The target was a bacterial globin domain-containing protein.

Target sequence: MSLTTRQKQLVQQSFAKVEPIAEQAAEIFYTTLFEYDPSLKRLFKNSIKSQGQKLMATLKIAVNSLDDLDGLVPVLHKLAERHVGYGVKAQHFTFVGNALLYTLKKGLGSEWNQELREAWINVFRLVATVMKSHAFNTKH

Starting minibinder sequence: MEEELKDWASIYLDLYRRAKRERRRGNIRKARFYYSLAKFYYILFAIFAVRLGYTPEEIEEILRRL

The two are predicted to dock like this:
Amino acid sequence: MSLTTRQKQLVQQSFAKVEPIAEQAAEIFYTTLFEYDPSLKRLFKNSIKSQGQKLMATLKIAVNSLDDLDGLVPVLHKLAERHVGYGVKAQHFTFVGNALLYTLKKGLGSEWNQELREAWINVFRLVATVMKSHAFNTKH
Amino acid sequence: MEEELKDWASIYLDLYRRAKRERRRGNIRKARFYYSLAKFYYILFAIFAVRLGYTPEEIEEILRRL
């Protein structure tokens, strides 16, 4: 499964629109996580502002690398190996994926639509598919 | 730069340990939540490390030392 050219463009263009408000977007994401589980706050030694800036910068790299994931495949395979047997599946990217989608929806406002939602879901699924395929191929 | 990478790795490892603990306790929904979040932060860690020029082996060594 791969992203269409249009889906890649939609993801890249929408992320570029969120970048000017990256601090607000990251605050929405982390607030959503902390409302679900306040104990997560202890994991973030730096300020939420600093963590949000790192999150958004890293997401920018990921979004801009959608055409060339060669460098990530080996590390995604190692991740799959670490999680073999824990029952984590693509469809169980549920809360985090929903928190990310909610963050994008709030950040984009009226520009958020179903086509864009599906494009972002496919980005999440692409990573999961690489991991899932590797785990099944190495597990006998 | 390396300190930021270790920060990502530490978050991943803490979440992974939380997931294993909850699974041992029988809290399967909470365990799945922590595994999913651990996966997310591992991916962020990996993206950042690859951007900095780290090899997959070096990435795993960072995790091993933490």

The structures and binding outcomes here are all computed predictions, with no measurements behind them.

The first mutant combined Lys39Leu, Tyr42Gly and Ile47Val in the binder's second helix, and its predicted interface was better than the starting design's. Lys39 had rested against the target's Met131, whereas leucine nestled among Val88, His92 and Phe93, a largely nonpolar patch that plausibly suited it. Gly42 gave up most of the tyrosine's contact with target Leu79, which the binder's Tyr12 now packed against, and Val47 kept the same partners. No replacement could be credited alone, and all three went forward in the current lead.

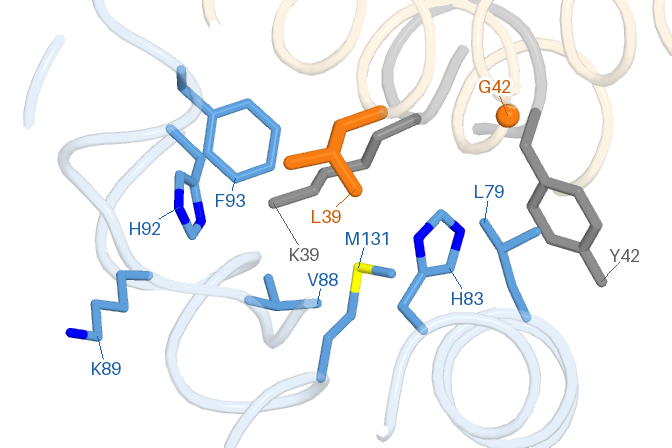
Lys39Leu and Tyr42Gly near target Leu79, Val88, His92 and Phe93, with old side chains gray, new ones orange and target residues blue. In every panel, a dashed line is a polar contact in that particular model; some don't hold up in repeat predictions, and the text doesn't count them.

With Gly42Ile and Val47Ile, predicted affinity stayed about where it was. Ile42 restored packing against target Leu79, while the binder's Tyr12 lost it, and Ile47 added a contact with target Thr58. Hydrogen bonds from the binder's Tyr16 and Tyr35 also disappeared, so gains and losses may have cancelled. The current lead was kept.

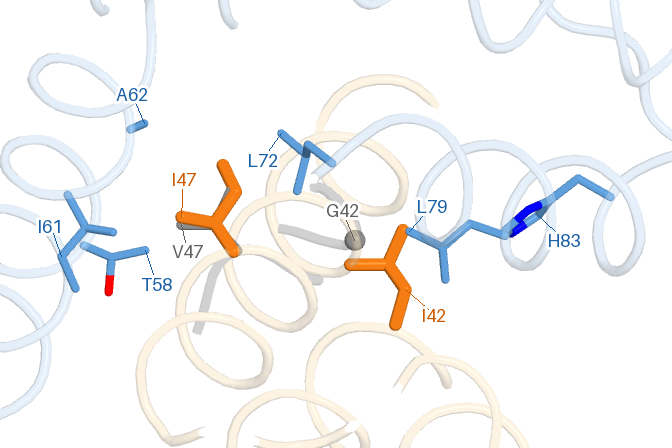
Gly42Ile and Val47Ile with target Thr58, Ile61, Leu72 and Leu79.

Leu37Arg and Val47Leu were predicted to make the binder bind far worse, and were dropped. The mutant could not be placed reliably on the target, leaving no new contacts to read. Leu37 had sat among the target's Leu33, Leu40 and Val96, where a charge would probably be costly, though the reshaped side chain at 47 may also have contributed.

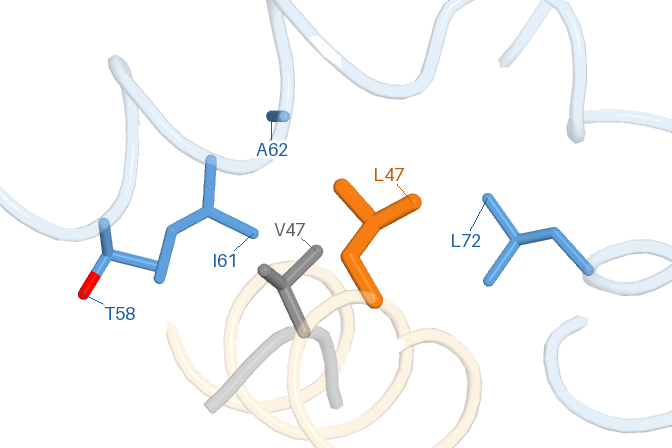
Val47Leu with target Thr58, Ile61, Ala62 and Leu72.

The modelled interface for Tyr16Arg, Phe33Tyr and Ile59Arg was worse than the current lead's. In the first helix, Tyr16 had hydrogen-bonded to the backbone of target Arg82 and leaned on His83 and Tyr86. Arginine instead brought a positive charge near Arg82, a likely source of repulsion. In the third helix, Arg59 only grazed target Val75, which isoleucine had packed against. Tyr33 kept the phenylalanine's partners.

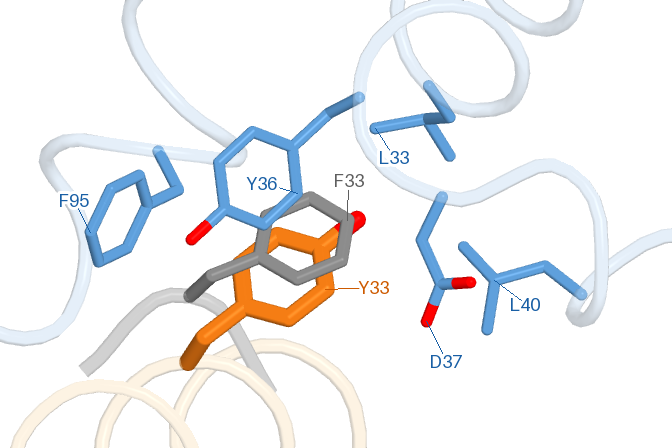
Phe33Tyr with target Tyr36, Asp37, Leu40 and Phe95.

With Glu4Leu, Leu13Ser and Tyr34Arg, computed affinity fell. Arg34 traded the tyrosine's hydrogen bond to target Asp37, and its packing there and on Leu40, for a salt bridge to Asp37 and a hydrogen bond to Ser39. Meanwhile, the binder's Arg18 lost a hydrogen bond to that serine and its contact with target Leu43. Leu4 still touched target Lys54, and position 13 lost only a glancing contact. The new polar links may not have repaid the lost packing.

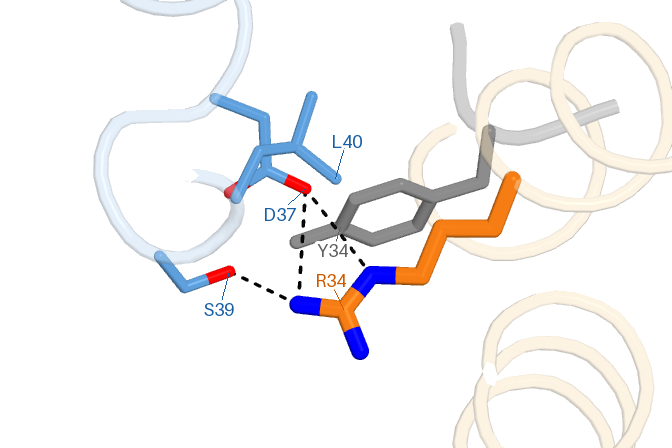
Tyr34Arg with target Asp37, Ser39 and Leu40.

Val47Ile on its own was predicted to weaken binding. Isoleucine kept the target's Ile61, Ala62 and Leu72 as partners and added Thr58, but the binder's Tyr41 and Leu44 lost packing against target Tyr30 and Leu59, respectively. The extra methyl group may have nudged the helix, a cost that Gly42Ile perhaps offset earlier. Valine stayed.

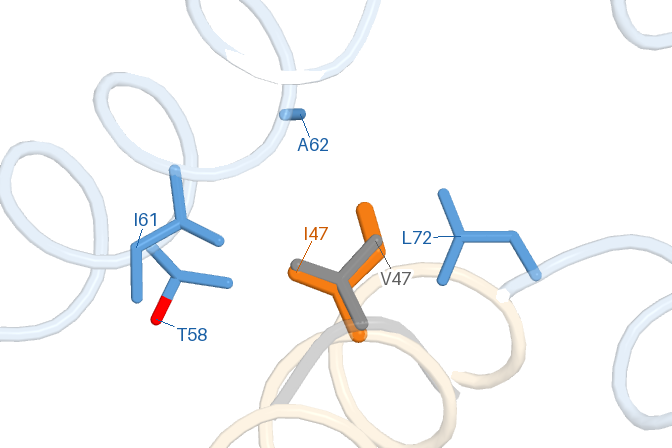
Val47Ile with target Thr58, Ile61, Ala62 and Leu72.

For Tyr16Leu with Gly42Phe, the predicted interface was poorer than the current lead's. Leu16 lost the hydrogen bond to the target's Arg82 backbone and scarcely reached His83. Phe42 made contacts that glycine could not, with target Leu79, Ala80 and Met131, but the binder's Tyr12 and Tyr35 both lost their hydrogen bonds to target His83. The added bulk apparently did not make up for these polar contacts.

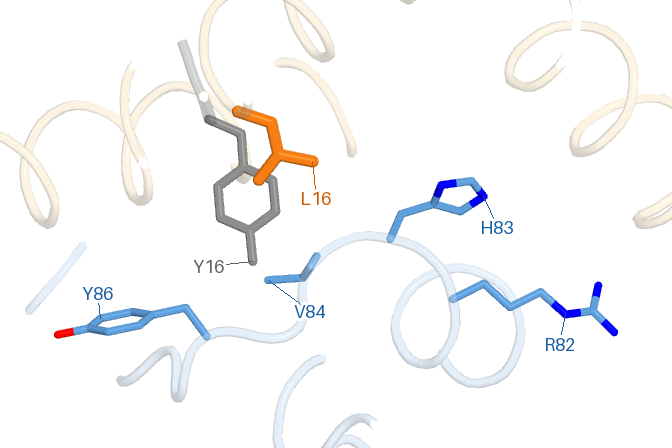
Tyr16Leu with target Arg82, His83, Val84 and Tyr86.

With Phe33Ala and Ser36Ala, expected affinity dropped. Phe33 had covered the target's Tyr36, Asp37, Leu40 and Phe95, and Ser36 had hydrogen-bonded to the target backbone at His92 and Val96. The alanines, short and unable to form side-chain hydrogen bonds, merely brushed the surface. Either loss could have been responsible.

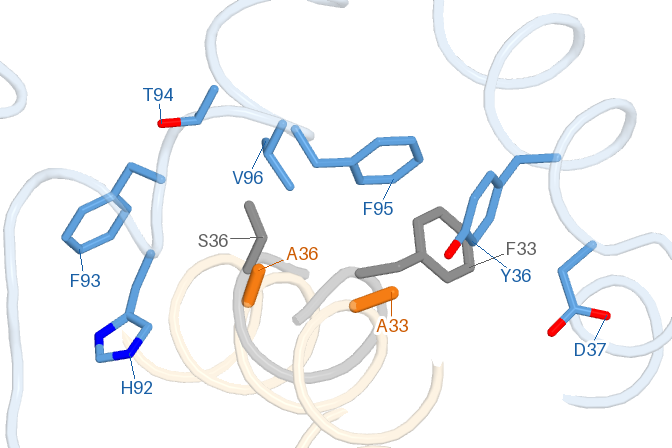
Phe33Ala and Ser36Ala with target Tyr36, His92, Phe95 and Val96.

Phe33Arg and Ile43Pro made no appreciable difference to predicted binding, and neither was kept. Of the phenylalanine's target partners, Arg33 retained only Phe95. Pro43 kept target Val127 and exchanged Phe93 and Met131 for Leu76. Proline usually strains a helix, and the contacts did not explain why this pair was tolerated.

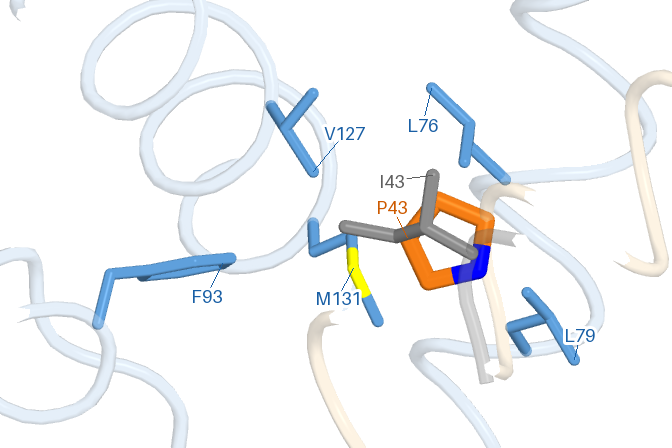
Ile43Pro with target Leu76, Phe93, Val127 and Met131.

The computed interface for Trp8Glu, Tyr12Ile and Ala31Tyr was roughly equal to the current lead's. Trp8 had lain against target Lys54 and Leu55, while glutamate formed a salt bridge with Lys54 and a hydrogen bond with Gln51. Ile12 lost the tyrosine's hold on target Leu79 and His83, and Tyr31 packed against target Tyr86, which alanine had hardly reached. These gains may have balanced the loss, and the current lead stood.

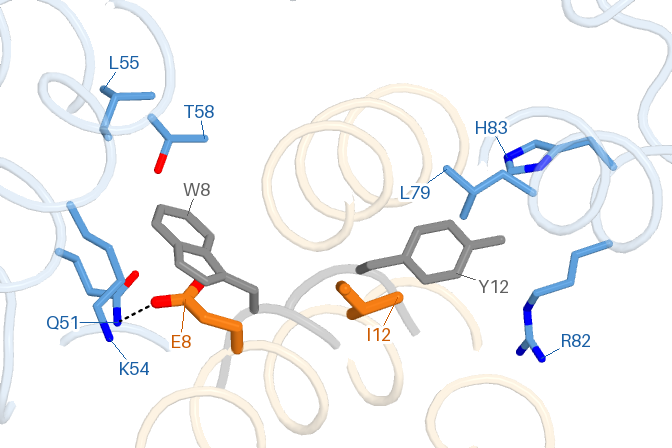
Trp8Glu and Tyr12Ile with target Gln51, Lys54, Leu79 and His83.

With Leu37Lys, Ala46Ser and Arg64Phe, predicted affinity fell sharply, and no dependable bound structure emerged. Ala46 had touched target Val75, while Arg64 had no lasting partner on the target. Both mutants with a positive charge at 37 had now fared badly, suggesting that the surrounding hydrophobic patch disfavored charge, although neither tested that replacement alone.

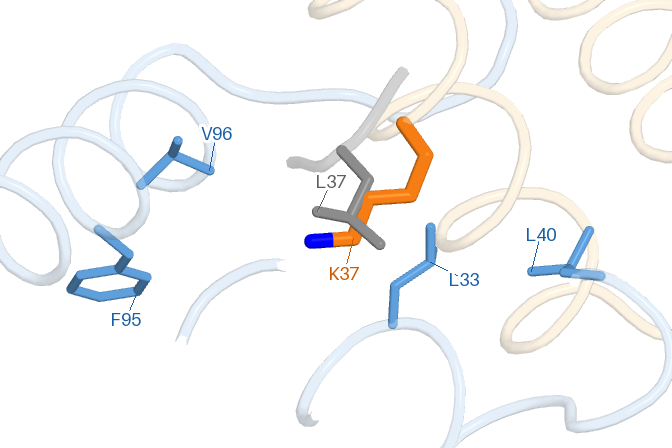
Leu37Lys with target Leu33, Leu40, Phe95 and Val96.

Phe33Ser was predicted to make the binder bind far better, and this mutant became the current lead. Serine stayed against the target's Tyr36 and Phe95, let go of Asp37 and Leu40, and added a hydrogen bond to Tyr36. Nearby, the binder's Ser36 gained packing against target Val96. Removing the bulky ring may have let the helix settle more comfortably. Alanine and arginine had removed it too, but their accompanying replacements could have masked any benefit.

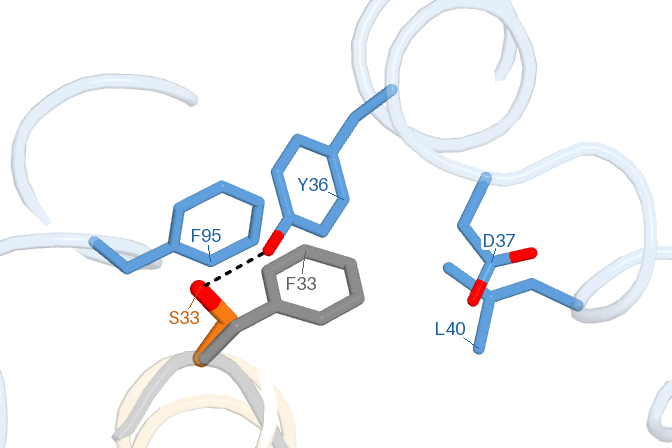
Phe33Ser with target Tyr36, Asp37, Leu40 and Phe95.

The modelled interface for Arg29His, Leu37Phe and Leu39Ser was far worse than the current lead's, with no trustworthy placement on the target. Arg29 had only skimmed target Tyr36, but both leucines had been well embedded. Phenylalanine may have been too large for the patch around target Leu33 and Val96, and serine too small and polar for the one around Val88 and Phe93.

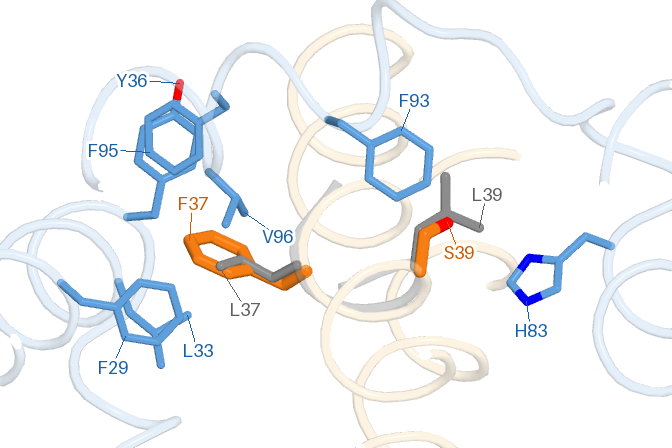
Leu37Phe and Leu39Ser with target Leu33, His83, Phe93 and Val96.

With Val50Thr, computed affinity held about level, and valine was retained. Threonine, similar in shape but more polar, kept contact with target Leu72 and lost Val75, which the binder's Ala46 picked up. This end of the second helix seemed able to accommodate a hydroxyl.

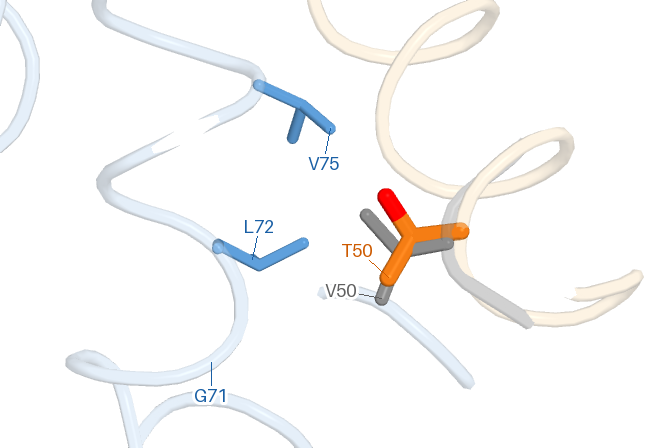
Val50Thr with target Gly71, Leu72 and Val75.

Ser33Ile left predicted binding essentially unchanged, so serine stayed. Isoleucine touched target Phe95 but lost the hydrogen bond and packing with Tyr36, and the binder's Lys30 lost its salt bridge to target Asp37. This suggested that serine's earlier gain owed more to removing phenylalanine than to making a hydrogen bond.

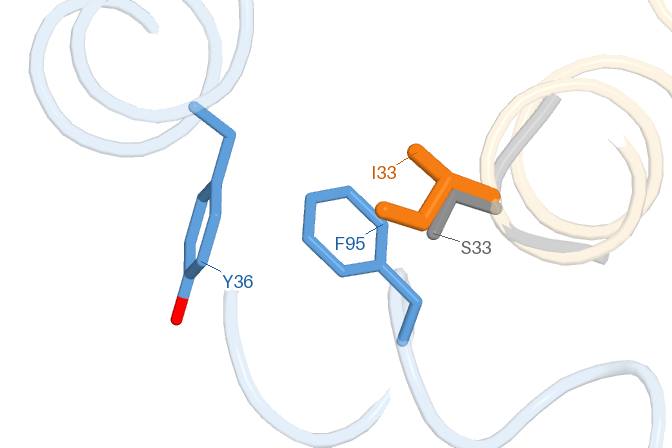
Ser33Ile with target Tyr36 and Phe95.

For Met1Asp with Glu60Asp, the predicted interface was better than the current lead's, and both replacements were carried forward. Position 1 had no stable target contact before or after. In the third helix, Glu60 had formed a salt bridge with target Lys78 but also sat near the negative Glu81. The shorter aspartate still packed against Lys78, without either charge interaction. Reduced repulsion might have helped, as might aspartate's tendency to stabilize the start of a helix at position 1, but the contacts did not settle it.

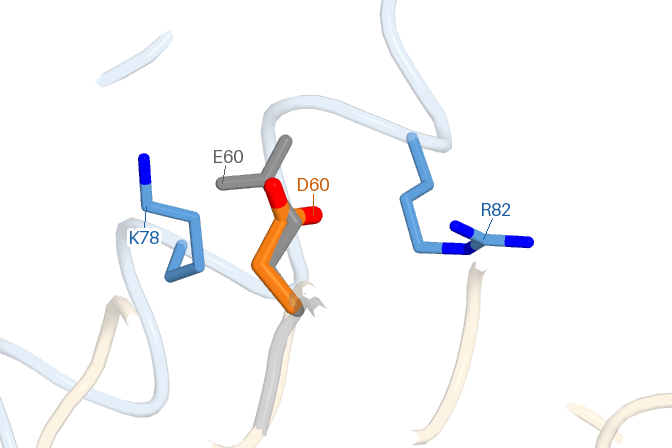
Glu60Asp with target Lys78 and Arg82.

With Tyr12Phe, predicted affinity fell steeply, and tyrosine was kept. The ring still lay against target Leu79 and His83, but without its hydroxyl it could not hydrogen-bond to His83. The binder's Tyr35 lost its bond to that histidine too, pointing to an important polar network. Tyr12Ile had been tolerated in an earlier lead, possibly because its companion replacements compensated.

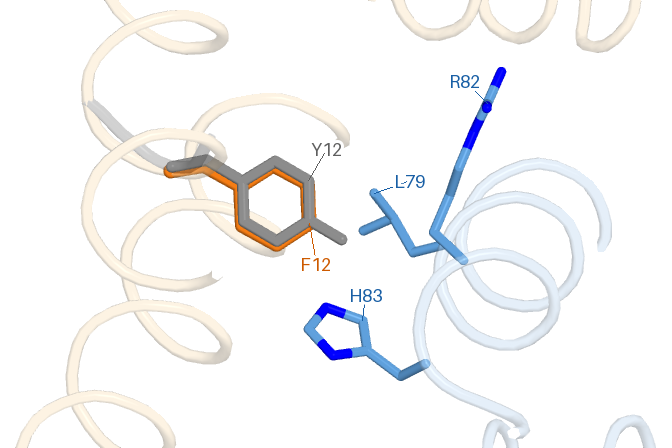
Tyr12Phe with target Leu79, Arg82 and His83.

The best design overall carried Met1Asp, Phe33Ser, Lys39Leu, Tyr42Gly, Ile47Val and Glu60Asp. It was predicted to bind far better than the starting design, with a confidently modelled interface.

Final sequence: DEEELKDWASIYLDLYRRAKRERRRGNIRKARSYYSLALFYGILFAVFAVRLGYTPEEIDEILRRL

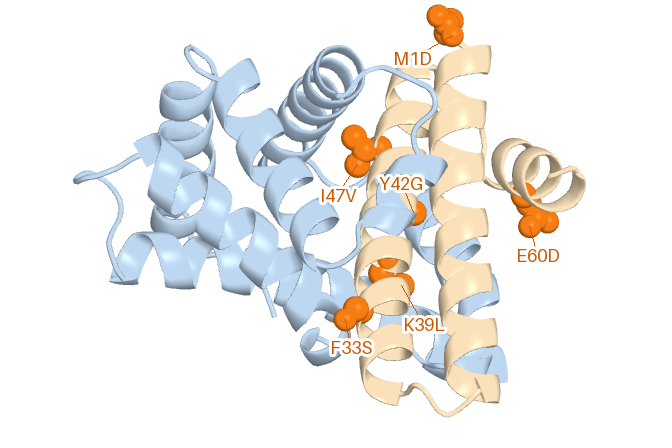
The final complex, with the target pale blue, the binder pale orange and side chains that differ from the start as orange spheres.

For this target, the predictions favored a binder whose second helix presented a hydrophobic face of Leu37, Leu39, Phe40, Ile43, Leu44 and Val47. Fit seemed to matter more than bulk. Valine beat isoleucine at 47 when tested alone, serine or isoleucine suited 33 better than phenylalanine, and glycine was enough at 42. Around that face, they favored hydroxyl-bearing side chains: Tyr12 and Tyr35 bonding to target His83, Tyr16 to the target's Arg82 backbone, Tyr34 to target Asp37, and Ser36 to the target backbone at His92 and Val96. Aspartates at binder positions 1 and 60 were favored as a pair.

The predictions argued most directly against phenylalanine at binder position 12. On the less certain evidence of combined replacements, they also argued against a positive charge or an aromatic ring at 37, and against giving up the tyrosine at 16, including for an arginine beside the target's Arg82.